Reshaping a Minibinder for Adenylate Kinase 1

The target was adenylate kinase 1 from Nostoc sp., an enzyme of the family that transfers phosphate between adenine nucleotides.

Target sequence: MTRLIFLGPPGAGKGTQAQILAEHLHIPHISTGDILRQAMKEQTPLGIKAQSYVDSGELVPDQLVQDLVEERLEQADAKSGWILDGFPRKVTQAAFLEELLQKTGQGGERVVNLDAADDVVVARLLSRGRKDDTEEVIRRRLEIYRSDTAPLIDYYSDRQKLLTINGDQSQEEVTHELKATLGS

The design was a minibinder of 94 residues.

Starting sequence: RRDRGAVSALDLIRYQAGEGPPFSDEQQEAAMDFLLFGAIYADEVIDDLAAAVERLDDEEAERLRRQLERRRRRLRNPDSRDLLRRAIAVLDRR

The site on the target spanned helices and loops. It included an exposed stretch from Ser52 to Pro61, nonpolar side chains such as Leu36, Val65 and Phe87, and several arginines, among them Arg37, Arg89, Arg140 and Arg141. The binder laid its second helix across this surface, while its other helices and a loop met the exposed stretch. All structures and effects described here came from computation, not from experiment. Each variant was made from the best design so far, the working design, and compared with it.

The first variant, G18T+F37Q, amounted to a downgrade in predicted binding. Binder position 18, in a loop, made no stable contact with the target as glycine or threonine. Phe37, on the second helix, had nestled among the target's Thr32, Val65, Phe87 and Arg89. Glutamine formed a hydrogen bond to Thr32 but no longer reached the others. A polar amide was probably a poor substitute for a ring in this largely nonpolar pocket, although the loss of a flexible glycine could also have contributed. Neither swap was kept.

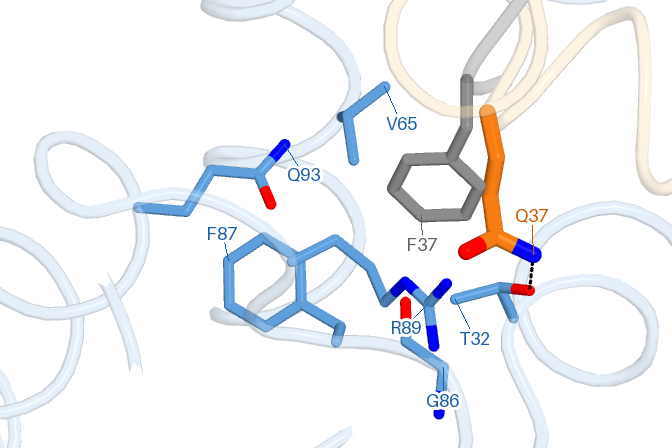
F37Q beside target Thr32, Val65, Phe87 and Arg89, with the old side chain in gray, the new one in orange and target residues in blue. In every panel, a dashed line is a polar contact in that particular model; only those that persist from model to model count as bonds in the text.

The predicted consequence of F34S was weakened binding. Phe34, also on the binder's second helix, had rested against target Leu59, which the small serine only grazed. New contacts elsewhere, including a hydrogen bond from binder Tyr41 to target Arg89, did not make up the difference. The likely cost was the loss of nonpolar cover for the leucine, and Phe34 stayed.

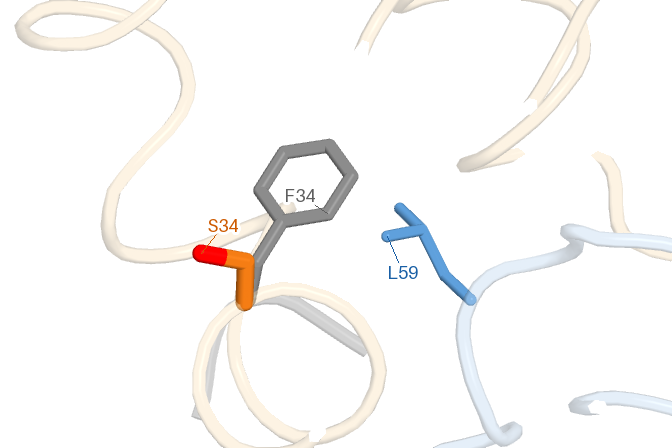
F34S next to target Leu59.

The E44M+R76Y variant was expected to leave the binder less able to bind the target. On the second helix, methionine still lay against target Arg141 and Ile144 but could not form the salt bridge that Glu44 had made with the arginine. In the binder's loop, Arg76 had hydrogen-bonded to target Ser52, leaned on Tyr53 and paired with the charge of Glu58. Tyrosine retained only the backbone hydrogen bond to Glu58. Each swap removed a complementary charge, so the loss could not be assigned to either alone, and both were dropped.

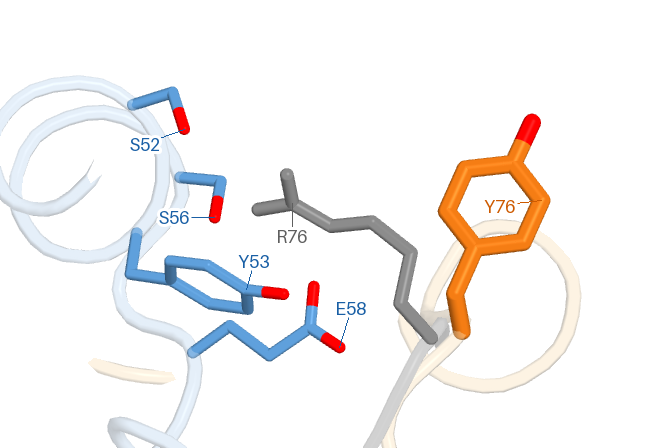
R76Y with target Ser52, Tyr53, Ser56 and Glu58.

In the model, R71K rendered the binder stickier toward the target. Arg71, on the binder's third helix, had donated a hydrogen bond to the backbone of target Ser56 and pressed against that residue. Lysine preserved the positive charge and the hydrogen bond without the close packing. The contacts offered no clear reason for the gain. R71K entered the working design.

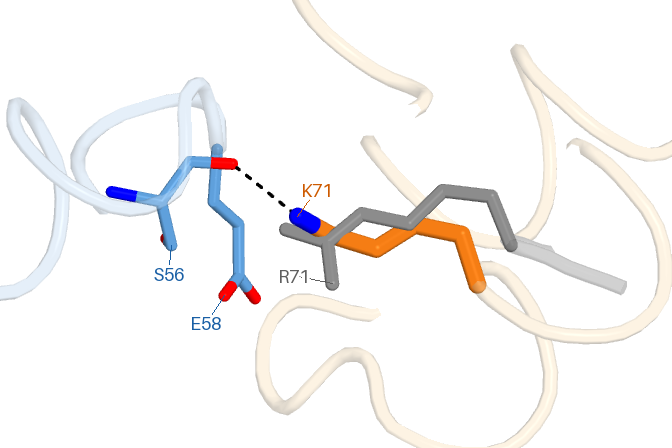
R71K near target Ser56 and Glu58.

When it came to M32Y, predicted binding got better. In the working design, Met32 on the second helix had touched target Leu36 and Met40. Tyrosine held both and also lay against Arg37. A broad aromatic ring can cover nonpolar side chains and the flank of an arginine at once, which plausibly suited this patch. Elsewhere, the salt bridge from binder Glu44 to target Arg141, which had lapsed in the working design, returned, while one from binder Asp3 to target Arg130 disappeared. M32Y was carried forward with R71K.

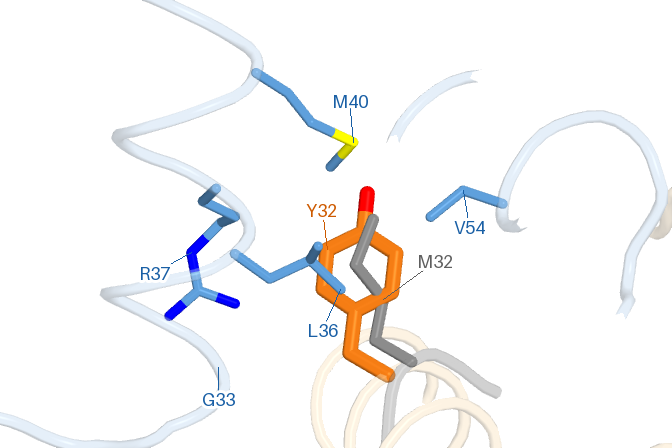
M32Y against target Leu36, Arg37 and Met40.

S80L was best regarded as a large downgrade in modelled binding. Ser80, on the binder's fourth helix, had hydrogen-bonded to the backbone of target Leu59. Leucine made contact with Glu58 and Leu59 but had no hydroxyl to offer. Other contacts also fell away, including those of binder Phe34 with target Leu59 and binder Tyr15 with target Gly57. The larger side chain seemed both to remove a polar anchor and to crowd its neighbors, and it was rejected.

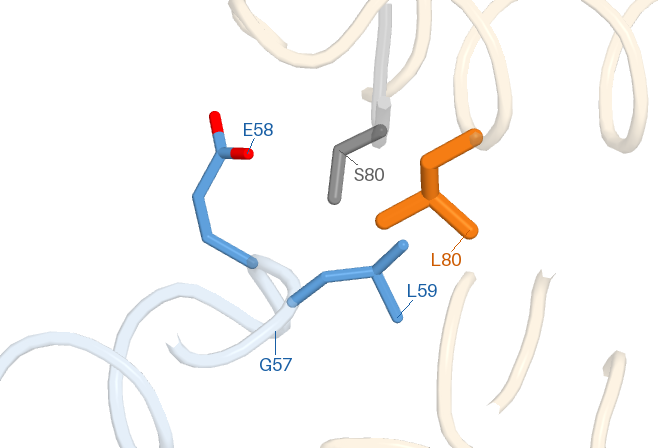
S80L alongside target Gly57, Glu58 and Leu59.

The computed consequence of Q16M was essentially preserved binding. Gln16, on the binder's first helix, had hydrogen-bonded to the backbone of target Gly57, whereas methionine merely brushed Ser56, Gly57 and Leu59. Unlike the bond from Ser80, this one appeared dispensable, perhaps because water could readily take its place. With nothing gained, the working design kept Gln16.

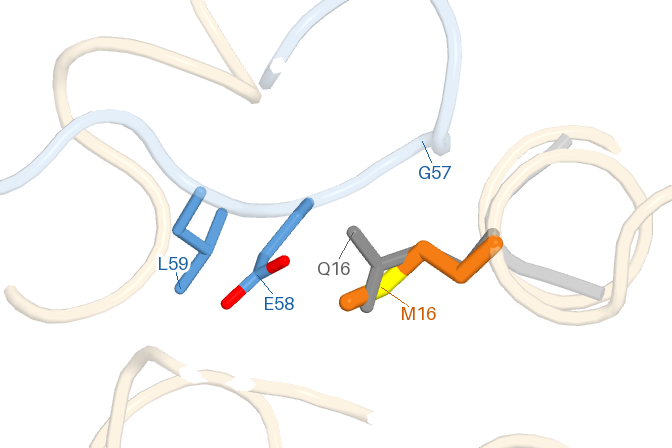
Q16M near target Gly57, Glu58 and Leu59.

The D79F variant was predicted to leave the binder less able to hold the target. Position 79, on the fourth helix, made only glancing contact with target Leu59 as either residue, and the sole addition was between binder Tyr32 and target Val54. These contacts did not explain the decline. One possibility was that the ring found nothing to bury itself against, whereas aspartate was comfortable in water. Asp79 remained.

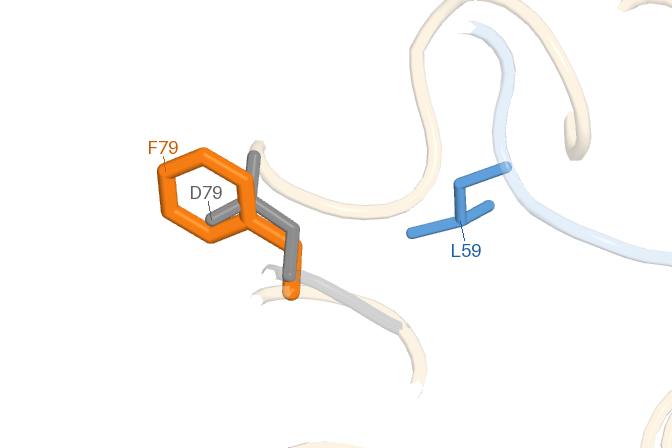
D79F beside target Leu59.

By prediction, A6D+L75F made the binder stickier toward the target. Binder position 6, in a loop, remained at the margin of target Arg130, although aspartate brought a complementary charge nearby. In the loop after the third helix, Leu75 had rested on target Glu58, and phenylalanine extended that contact to Ser56. The wider cover was the more visible change, but neither swap was tested alone, so the credit belonged to the pair. Both joined the working design.

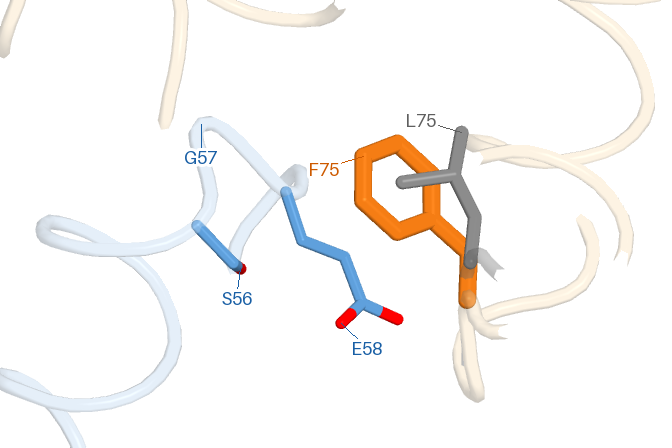
L75F over target Ser56, Gly57 and Glu58.

With F34W+L35Y, modelled binding got much worse. On the second helix, tryptophan still lay on target Leu59. Tyrosine preserved Leu35's contacts with target Val54 and Gly57 and its backbone-to-backbone hydrogen bond with Val60, and also reached Glu58. The surroundings shifted, however: binder Phe75, Asn77 and Ser80 lost their packing against target Ser56, Glu58 and Leu59, respectively, even as some new contacts formed. The enlarged side chains may have pushed this part of the binder out of its fit. Both swaps were discarded.

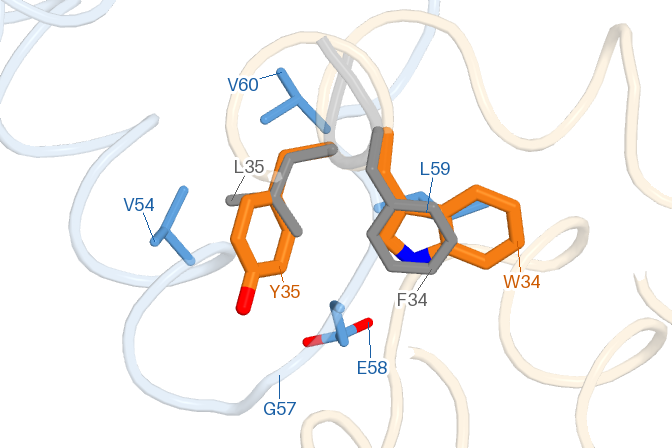
F34W+L35Y along target Val54, Gly57, Glu58, Leu59 and Val60.

D33E counted as a downgrade in expected binding. Asp33, on the binder's second helix, had formed a salt bridge with target Arg89, and glutamate did the same, so the contacts alone did not account for the result. The extra methylene group may have made the pairing less well aligned or costlier to hold still. Asp33 was retained.

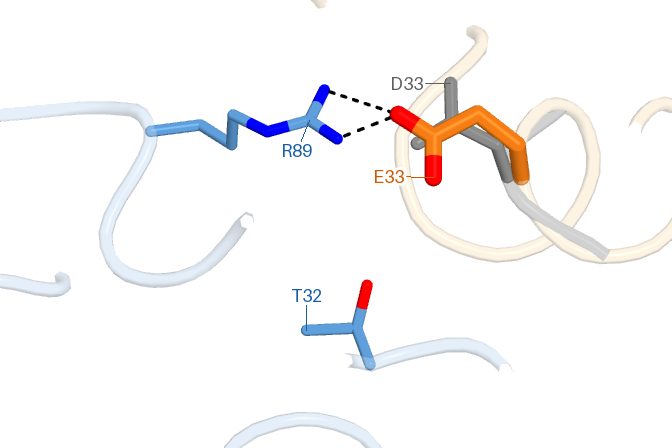
D33E with target Thr32 and Arg89.

The predicted consequence of L35Y alone was weakened binding. The binder's tyrosine kept target Val54 and the backbone bond to Val60, but traded Gly57 for target Leu36. Binder Phe75, Asn77 and Ser80 lost the same packing as in F34W+L35Y, which pointed to the tyrosine as a sufficient cause of that disturbance. The decline was smaller this time, suggesting that tryptophan had added a cost in the pair. Leu35 stayed in place.

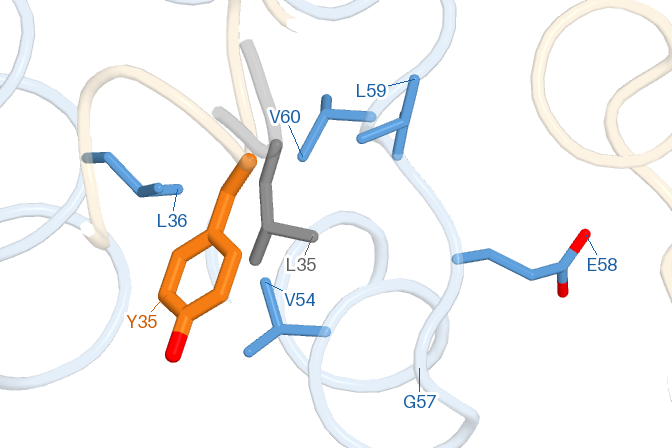
L35Y among target Leu36, Val54, Gly57 and Val60.

The F75S variant was expected to leave the binder far less able to bind the target. Serine offered a hydrogen bond to target Glu58 in exchange for the ring's cover of Ser56 and Glu58. Its loop neighbors, binder Arg76 and Asn77, lost their backbone hydrogen bonds to Glu58, and Asn77 no longer rested against it. A bulky nonpolar residue here, whether leucine or phenylalanine, apparently held the loop in position for those bonds. The working design kept Phe75.

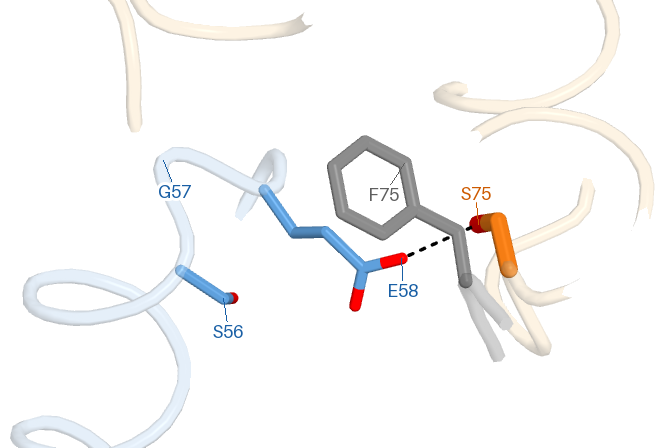
F75S near target Ser56, Gly57 and Glu58.

In the calculation, G5M+F37M rendered the binder less sticky toward the target. Binder position 5, in a loop, scarcely met target Arg130 before or after. At position 37, methionine still touched target Thr32 and Arg89 but lost Val65 and Phe87, as glutamine had. New hydrogen bonds from binder Asp33 to target Thr32 and from binder Tyr41 to target Arg89 did not compensate. The pocket seemed to need the ring's shape as well as its nonpolar character, though both tests of this position also replaced a glycine elsewhere. Neither swap was adopted.

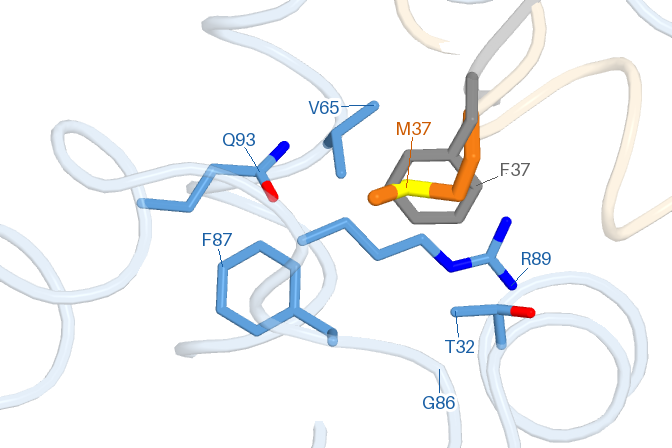
F37M among target Thr32, Val65, Phe87 and Arg89.

As for Y41W, predicted binding got worse. Tyr41, on the binder's second helix, only skimmed target Arg89, and tryptophan did no more. Binder Leu35 gained contact with target Leu59, which left the decline without an evident structural cause. The swap was set aside.

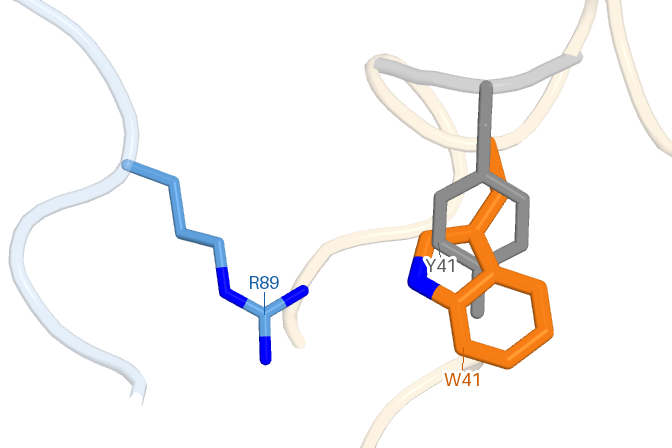
Y41W beside target Arg89.

The best design overall therefore carried A6D+M32Y+R71K+L75F. It was predicted to bind far better than the starting design, and its interface was modelled with confidence.

Final sequence: RRDRGDVSALDLIRYQAGEGPPFSDEQQEAAYDFLLFGAIYADEVIDDLAAAVERLDDEEAERLRRQLERKRRRFRNPDSRDLLRRAIAVLDRR

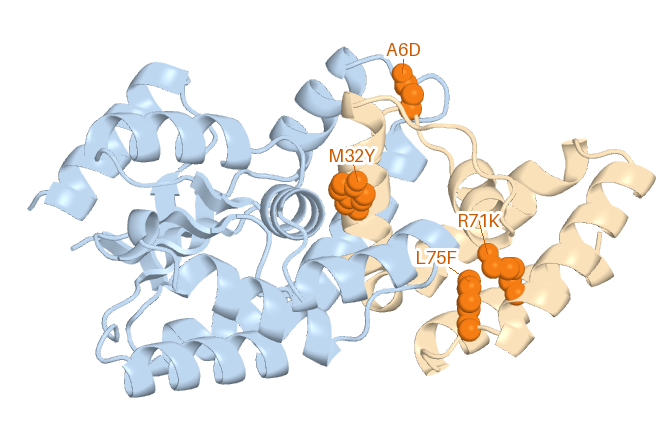
The whole final complex, with the target in pale blue, the binder in pale orange and the side chains that differ from the start as orange spheres.

Against this target, the predictions favored a second helix with closely fitted nonpolar side chains: Tyr32 over target Leu36 and Met40, Phe34 on target Leu59, Leu35 against target Val54 and Gly57, and probably the ring of Phe37 beside target Val65 and Phe87. Acidic binder residues faced the target's arginines, with Asp33, preferred over glutamate, at Arg89 and Glu44 at Arg141. The untested Glu29 and Asp47 paired with target Arg37 and Arg140.

Along the target's stretch from Ser52 to Val60, the predictions favored lysine at binder position 71, a bulky nonpolar residue at 75, the small hydroxyl-bearing serine at 80 and, less certainly, arginine at 76, while position 16 tolerated methionine. They disfavored shrinking positions 34 and 75 to serine, adding bulk at 35 and 80, giving up the charges at 44 and 76 together, and placing larger rings at 41 and 79, where they found little target surface to cover.